Researcher: What is the target, and where is its site?

Modeller: It is region 2 of a sigma-70 protein from Bacteroidales. The site is mostly helical, with hydrophobic patches bordered by charged side chains and loops. Everything said here about structures and binding is computed, not measured.

Researcher: The target sequence is MNRKKDIEQLFRQHYVKMYNLARCILSDDDESKDVVSEVFAQILADDVVLVPGSEDGYLMRSVRNRCLNLIAHKSVKERVAKLLLDDSDVILSEETDERLDRLLLLIEDLEPPIRQLIFRLRYLQEKSYQEVADEVGVSKVTVFNHLSKAMDWIKEQFK

The starting design, a 90-residue minibinder, is SEEERSEIIDALMSFFLRQAYEIDQRAGGSDSPAGRFIARLGFAFFLFVIVGNILEKELEKLKKAAEDDPEMQKAYKFFKRALKAVAEAQ

Here is the predicted structure of the unmutated complex.
């Protein structure tokens, strides 16, 4: 059976449910459509193998995680700017602007994706260790280790 | 010296991260306002190290957030000394 046709069938079967979940989280029609499309594009690109009977759980979890990451990403510049800049009226030196832009790109490049999510939830959404652990589905020690490694990695890039 | 500055930065970043974790552990799953505040201080310190600047307005917000909690006041005072130590280590 053609894998593309199997994925297309899965898309048609689950699209409305996935879209409705994304719509509830994002409150934006175009972004919600994009999230659903990106989940299916990822499955095709990475040759993801779905265990029969687990498709619904995987797809809904994927939509939720992308939506939460998208929300966290949208607030990165605003949150960091509140700590470093006074809205749009402040003009920074070229060096400060360059370092800020580089930091924002490094946060976007944090790997693995779970580490980036943990970093954003903890520092940009100011969630507690317990809240982050519960939302991501890992232990608090795992949250601590990801945060430690994220900060170490970013600092090394600014040598 | 540059080596001294790097060692100070490493020690202080590790301290903020560990202190927030330890306070959260003592809370046993309950909300820990002091732990959240120490995390805010740690991230503000991290941004200062990486970008080299922090607005006086944001320092005042942090000071005000700590004003009714002795543990947060202690953490804020330490944070201010940490900023000074990094600035003077150049």
């Amino acid at each position: 059976m053609n894998r593309k046709k199997d994925i297309e069938q899965l898309f048609r079967q689950h699209y409305v449910k996935m879209y409705n979940l994304a719509r509830c989280i994002l409150s934006d029609d175009d972004e919600s459509k994009d999230v659903v499309s990106e989940v299916f594009a990822q499955i095709l690109a990475d040759d993801v193998v779905l265990v029969p009977g687990s498709e619904d759980g995987y797809l809904m979890r994927s939509v939720r995680n992308r939506c939460l990451n998208l929300i966290a990403h949208k607030s990165v510049k605003e949150r960091v700017a509140k700590l470093l800049l006074d809205d749009s009226d402040v003009i920074l030196s070229e060096e400060t602007d360059e370092r800020l832009d580089r930091l924002l790109l490094l946060i976007e490049d944090l790997e693995p994706p779970i580490r980036q999510l943990i970093f954003r939830l903890r520092y940009l959404q100011e969630k507690s260790y317990q809240e982050v652990a519960d939302e991501v589905g890992v232990s608090k020690v795992t949250v601590f280790n990801h945060l430690s490694k994220a900060m170490d990695w970013i600092k090394e890039q600014f040598k | 010296s540059e080596e001294e500055r790097s060692e100070i930065i490493d020690a202080l970043m590790s301290f903020f991260l560990r202190q927030a974790y330890e306070i959260d552990q003592r809370a046993g799953g309950s909300d820990s306002p002091a732990g959240r505040f120490i995390a805010r201080l740690g991230f503000a310190f991290f941004l200062f190290v990486i970008v080299g600047n922090i607005l006086e307005k944001e320092l005042e917000k942090l000071k005000k957030a700590a004003e009714d909690d002795p543990e947060m006041q202690k953490a804020y005072k330490f944070f201010k000394r940490a900023l000074k130590a990094v600035a003077e280590a150049q």

How do they meet?

Modeller: The binder's first helix lies along target Phe144, Met151 and Lys155. Its second covers target Phe119, Tyr123 and Ile154, and the following loop runs beside target Leu84 to Asp86. This design is the initial baseline.

Researcher: Does mutating the binder with p.Ala20Val + p.Val51Ala + p.Leu55Phe favour binding or disfavour it?

Modeller: The prediction strongly disfavours it, and the mutant has no reliable placement. In the baseline, binder Val51 rests against target Leu84 and Thr96, and loop residue Leu55 against target Leu84 to Asp86. Shrinking one and enlarging the other may spoil that fit, though position 20 also changes.

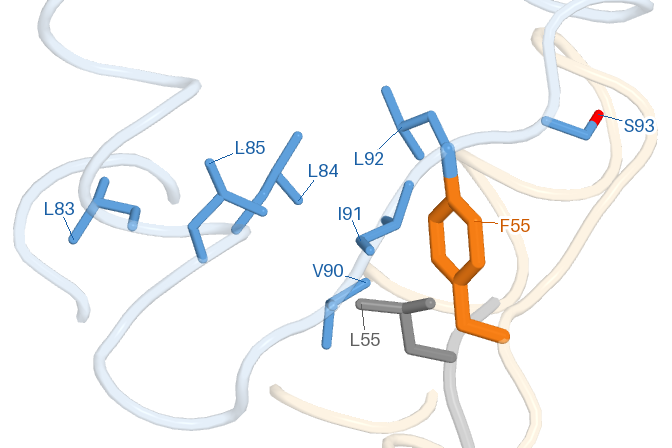
The p.Leu55Phe mutation near target Leu83, Leu84 and Leu85, with the old side chain gray, the new one orange and target residues blue. In every panel, a dashed line is a polar contact in that particular model; some don't hold up in repeat predictions, and the text doesn't count them.

Researcher: Does p.Ala20Val + p.Phe43Glu + p.Leu47Val weaken or strengthen the grip?

Modeller: It is predicted to weaken it greatly, leaving the pose uncertain. Binder Phe43, on helix 2, normally sits among target Leu83, Phe119, Tyr123 and Leu124, with binder Leu47 also on that Leu83. Burying a carboxylate among such greasy neighbours is probably costly.

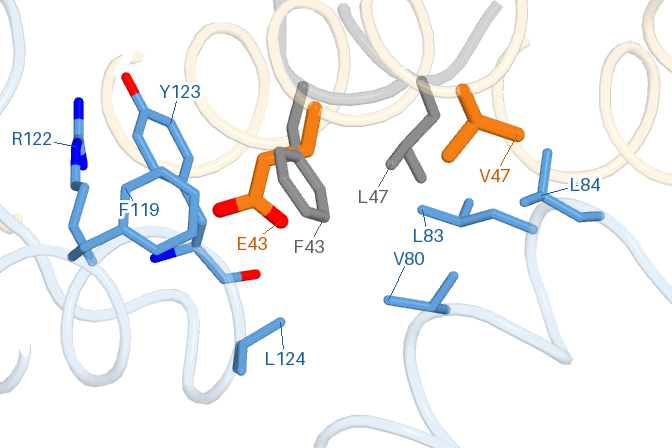
The p.Phe43Glu + p.Leu47Val mutations, laid onto the baseline pose, near target Leu83, Phe119 and Tyr123.

Researcher: Is p.Phe43Ile + p.Ala44Ile tolerated without loss of affinity?

Modeller: No, predicted affinity falls sharply, and no dependable pose emerges. Isoleucine keeps binder position 43 hydrophobic but may not fill the ring's space. Binder Ala44 has no consistent target contact, so the effect of enlarging it is unclear.

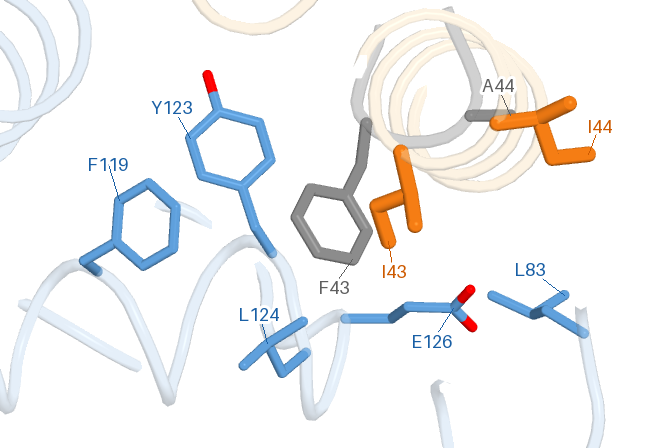
The p.Phe43Ile + p.Ala44Ile mutations near target Leu83, Phe119 and Tyr123.

Researcher: Does p.Ala20Thr + p.Asp24Glu disrupt association?

Modeller: No, predicted association is about the same, so the baseline stays. On binder helix 1, Thr20 hydrogen-bonds to target Arg122, which alanine only grazes. Glu24 forms a salt bridge with that arginine, replacing aspartate's bridge to target Lys140, while binder Arg40 loses packing against target Glu126. Gains and losses seem to cancel.

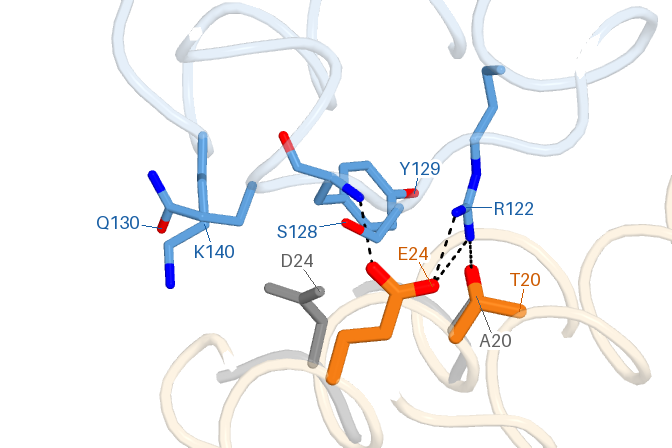
The p.Ala20Thr + p.Asp24Glu mutations near target Arg122, Tyr129 and Lys140.

Researcher: Does p.Arg18Pro + p.Leu47Glu + p.Ile54Thr favour binding?

Modeller: It heavily disfavours predicted binding, and the binder cannot be placed with confidence. Proline may distort helix 1, while glutamate puts a charge where binder Leu47 meets target Leu83. Threonine also makes the loop more polar beside that target leucine. Their effects cannot be separated.

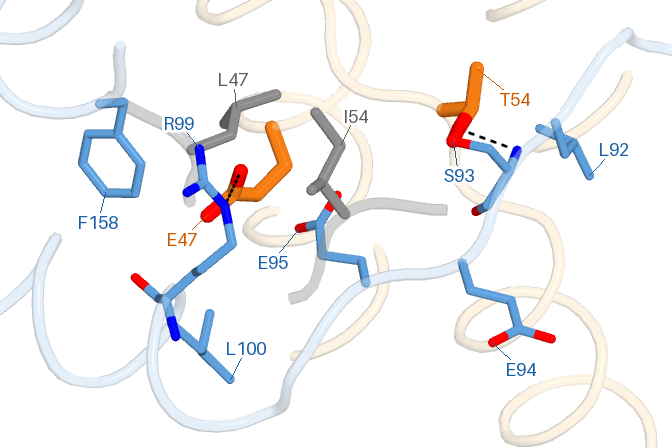
The p.Leu47Glu + p.Ile54Thr mutations with target Leu92, Arg99 and Phe158.

Researcher: Does p.Ala20Thr + p.Ala39Ile weaken or strengthen the grip?

Modeller: It strengthens the modelled grip, and this mutant becomes the baseline. On helix 2, binder Ala39 only brushes the target, whereas Ile39 nestles against target Arg122, Tyr123, Glu126 and Lys127. Even charged residues offer hydrocarbon stems for packing. Binder Thr20 makes no lasting contact, and Asp24 switches from target Lys140 to Arg122. Filling space at 39 is the likeliest explanation, though it is not isolated.

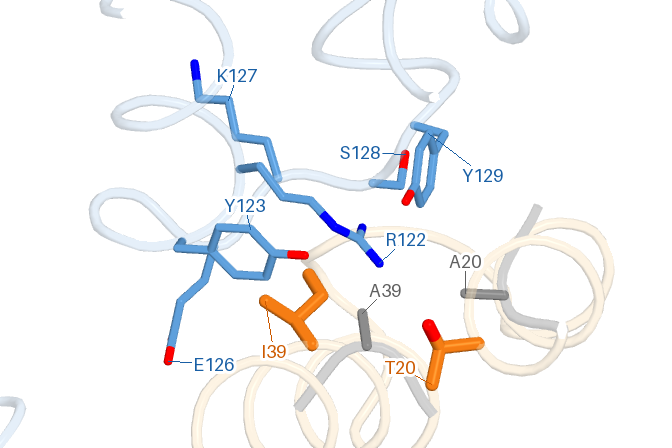
The p.Ala20Thr + p.Ala39Ile mutations near target Arg122, Tyr123, Glu126 and Lys127.

Researcher: Is p.Phe43Ile + p.Phe46Val + p.Val51His tolerated?

Modeller: No, much of the predicted affinity is lost, and the pose shifts. Binder Phe43 now normally contacts target Val80, Phe119 and Tyr123, but isoleucine reaches only the tyrosine. Valine at 46 also loses target Phe119. Binder His51 gains a hydrogen bond to the backbone of target Arg99, apparently too little to offset the smaller hydrophobic core.

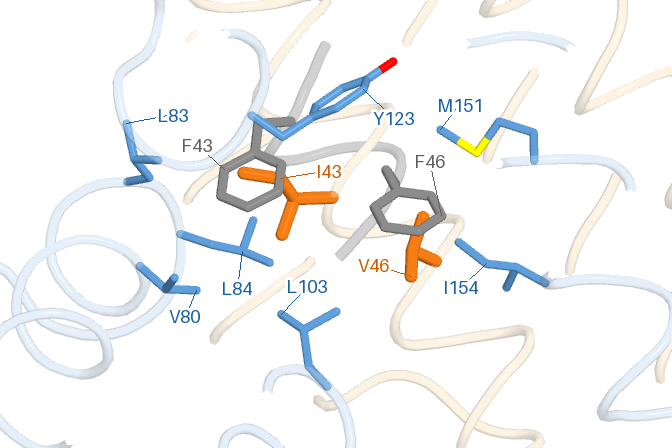
The p.Phe43Ile + p.Phe46Val mutations near target Val80, Tyr123, Met151 and Ile154.

Researcher: Does p.Asp10Ser + p.Arg40Glu + p.Glu58Gln disrupt association?

Modeller: Yes, severely in the prediction, which yields no trustworthy pose. Serine cannot keep binder Asp10's salt bridge to target Lys155, and reversing binder Arg40 sets an acid against its partner, target Glu126. Glutamine at 58 should ease repulsion from target Asp87, but any benefit seems swamped.

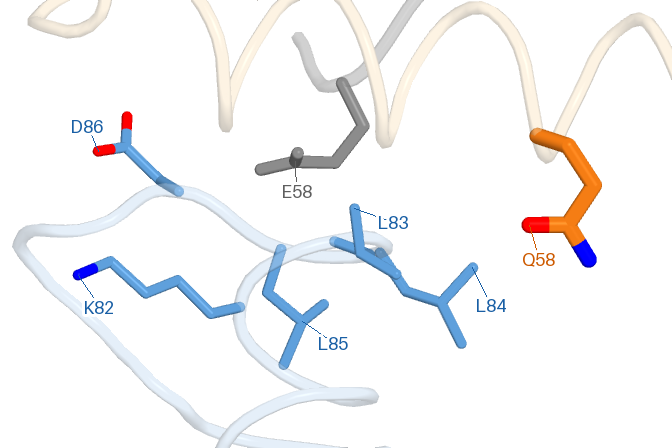
The p.Glu58Gln mutation, laid onto the baseline pose, near target Lys82, Leu83 and Asp86.

Researcher: Does p.Phe43Ile + p.Ile50Arg + p.Lys61Met favour binding?

Modeller: It is computed to disfavour it greatly, with the pose unresolved. Binder Ile50 lies against target Leu103, Ile154, Lys155 and Phe158, a largely hydrophobic spot with positive charge nearby that should suit arginine poorly. Binder Lys61 is peripheral, but losing the ring at 43 could explain the result too.

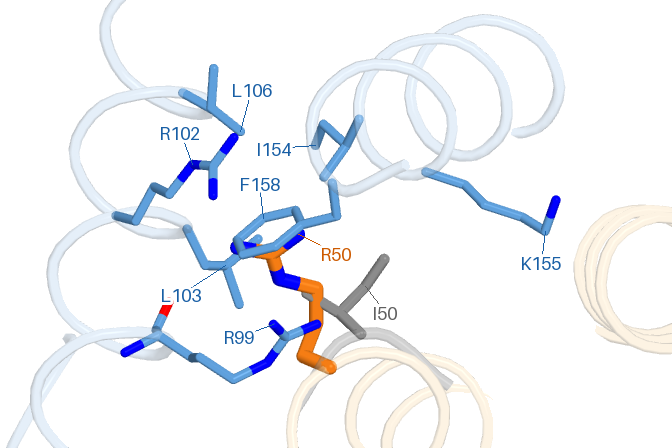
The p.Ile50Arg mutation, laid onto the baseline pose, near target Leu103, Ile154, Lys155 and Phe158.

Researcher: Does p.Ala27Val + p.Phe43Ile weaken or strengthen the grip?

Modeller: It weakens the predicted grip markedly, again without a credible pose. Binder Ala27 sits in a loop with no regular target contact, so suspicion falls on position 43. Isoleucine branches close to the backbone and probably cannot reproduce the ring's broad contact with target Phe119 and Tyr123.

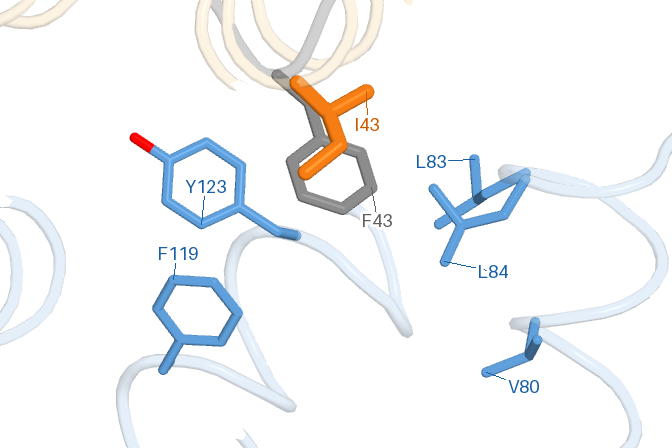
The p.Phe43Ile mutation near target Val80, Phe119 and Tyr123.

Researcher: Is p.Asp10Glu + p.Phe43Leu + p.Phe46Ile tolerated?

Modeller: No, expected affinity drops steeply. Binder Leu43 touches target Leu83 and Tyr123 but misses Val80 and Phe119. Binder Ile46 gains target Tyr123 while losing Leu103 and Ile154. Binder Glu10 keeps its charge, yet loses the bridge to target Lys155 and approaches the acidic Asp152. Shape and reach appear to matter even in conservative swaps.

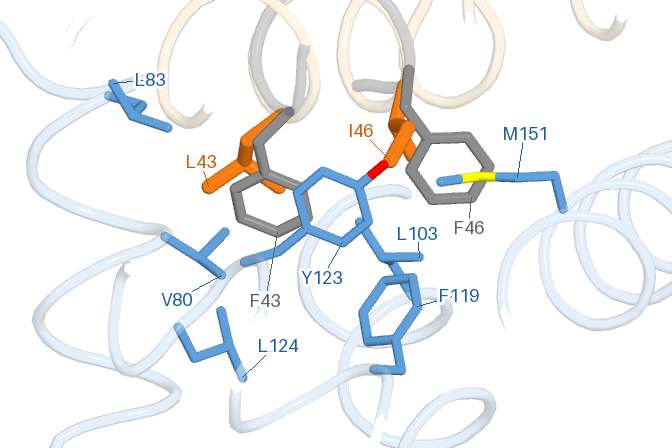
The p.Phe43Leu + p.Phe46Ile mutations near target Leu83, Phe119, Tyr123 and Met151.

Researcher: Does p.Ile9Ala + p.Ile50Tyr + p.Leu55Val disrupt association?

Modeller: Yes, modelled association suffers badly. Alanine gives up binder Ile9's contact with target Lys155. Binder Tyr50 retains target Lys155 and Phe158 but loses Leu103 and Ile154, suggesting that the ring fits less snugly. Binder Val55 keeps the same neighbours as leucine.

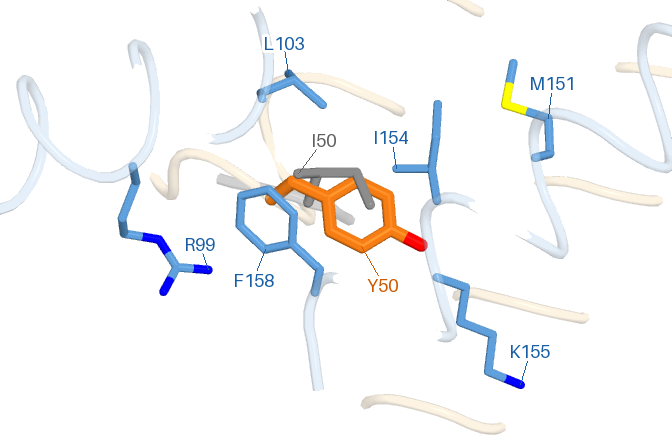
The p.Ile50Tyr mutation near target Leu103, Ile154, Lys155 and Phe158.

Researcher: Does p.Ser6Arg + p.Gln19Tyr + p.Leu55Ala favour binding?

Modeller: It favours predicted binding, and all three mutations join the baseline. Binder Leu55 leans on target Leu84 and Leu85, whereas Ala55 touches Leu85 and Asp86 and makes a backbone-to-backbone hydrogen bond with target Leu83. Binder Asn53 and Glu56 gain hydrogen bonds to target Leu84 and Asp86, so a small side chain may let the loop settle closer. Binder Arg6 loses serine's hydrogen bonds to target lysines, and Tyr19 has no stable target contact. The loop is the plausible source, but that is an inference.

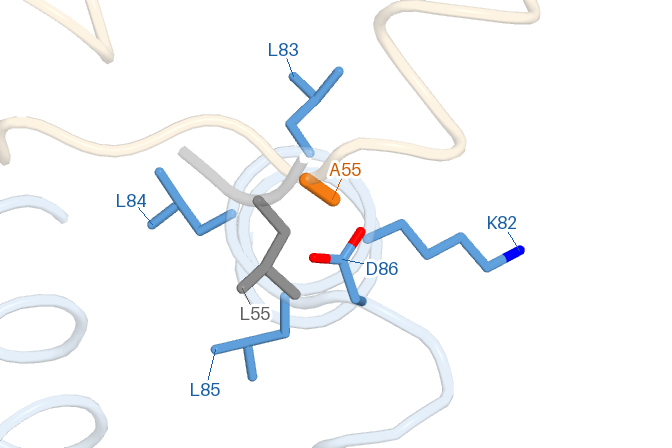
The p.Leu55Ala mutation beside target Leu83, Leu84, Leu85 and Asp86.

Researcher: Does p.Tyr21Ile + p.Val51Tyr weaken or strengthen the grip?

Modeller: It weakens the computed grip considerably. Binder Ile21 keeps target Tyr129 and Phe144 but loses Lys140, and binder Gln25 loses its hydrogen bond to that lysine. Binder Tyr51 reaches beyond target Leu84 to Arg99, Leu103 and Phe158. Those additions may not repay the losses on helix 1, or the ring may itself be too bulky.

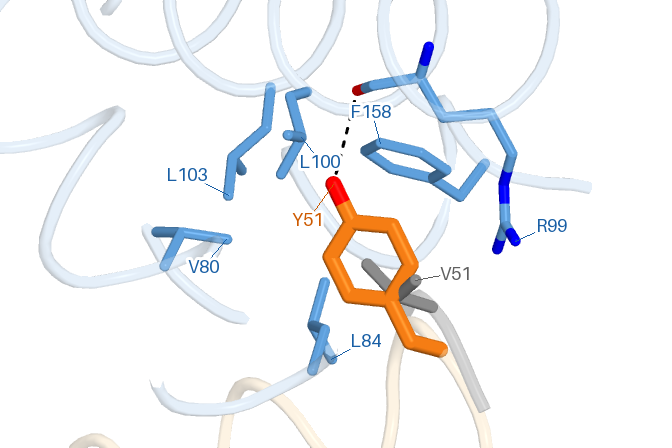
The p.Val51Tyr mutation near target Leu84, Arg99, Leu103 and Phe158.

Researcher: Is p.Asp24Glu + p.Ser30Gly + p.Glu88Ala tolerated?

Modeller: No, predicted affinity declines. Binder Glu24 preserves aspartate's contacts, and binder position 88 has no persistent ones. Glycine removes the hydrogen bonds from binder loop residue Ser30 to target Glu131, and binder Asp31 now lies near that acid. Lost anchoring and added repulsion probably account for the decline.

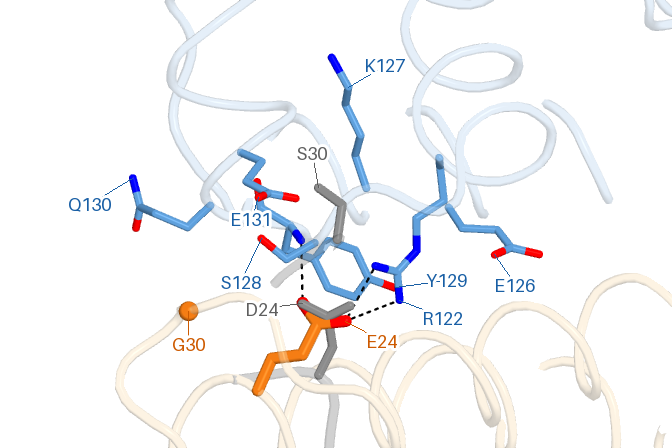
The p.Asp24Glu + p.Ser30Gly mutations near target Arg122, Tyr129 and Glu131.

Researcher: Does p.Leu17His + p.Arg18Asn + p.Glu56Ser disrupt association?

Modeller: No, association is predicted to be essentially unaffected, and the baseline stands. Binder His17 keeps leucine's contacts with target Phe144, Ser148 and Met151, adding Leu147 and a hydrogen bond to the Phe144 backbone. Binder Asn18 still touches that phenylalanine, and Ser56 adds a hydrogen bond to target Asp86. The new bonds may merely repay the cost of shedding water.

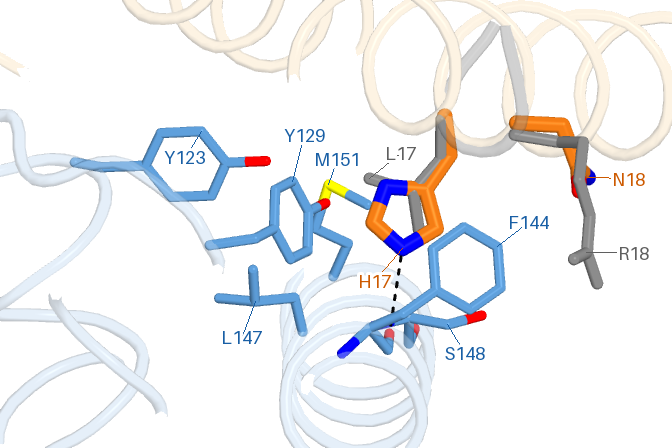
The p.Leu17His + p.Arg18Asn mutations near target Phe144, Leu147, Ser148 and Met151.

Researcher: Which design is best overall?

Modeller: The one carrying p.Ser6Arg + p.Gln19Tyr + p.Ala20Thr + p.Ala39Ile + p.Leu55Ala. It is predicted to bind far better than the start, with a confidently modelled interface. Its sequence is SEEERREIIDALMSFFLRYTYEIDQRAGGSDSPAGRFIIRLGFAFFLFVIVGNIAEKELEKLKKAAEDDPEMQKAYKFFKRALKAVAEAQ

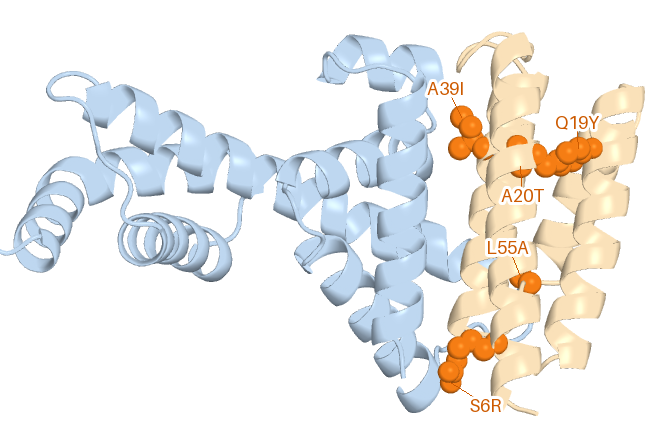
The final complex, with the target pale blue, the binder pale orange and side chains differing from the start as orange spheres.

Researcher: What does this target want from a binder?

Modeller: The predictions favour a hydrophobic helix 2: phenylalanines at binder positions 43 and 46 around target Phe119, and aliphatic Leu47, Ile50 and Val51 spanning target Leu83 to Phe158. They also favour isoleucine at 39 against target Tyr123, and a small residue at 55 that lets the loop hydrogen-bond along target Leu83 to Asp86.

Around that core, they favour keeping binder Tyr21 by target Lys140, and pairing binder Asp10, an acid at 24, Ser30 and Arg40 with target Lys155, Arg122, Glu131 and Glu126 respectively. Binder positions 17, 18 and 56 seem more accommodating.

They argue against replacing the core rings with aliphatic residues, putting charges at 43, 47 or 50, placing rings at 50 or 51, and breaking the polar pairings. Since every mutant combines mutations, each preference for a single position remains an inference.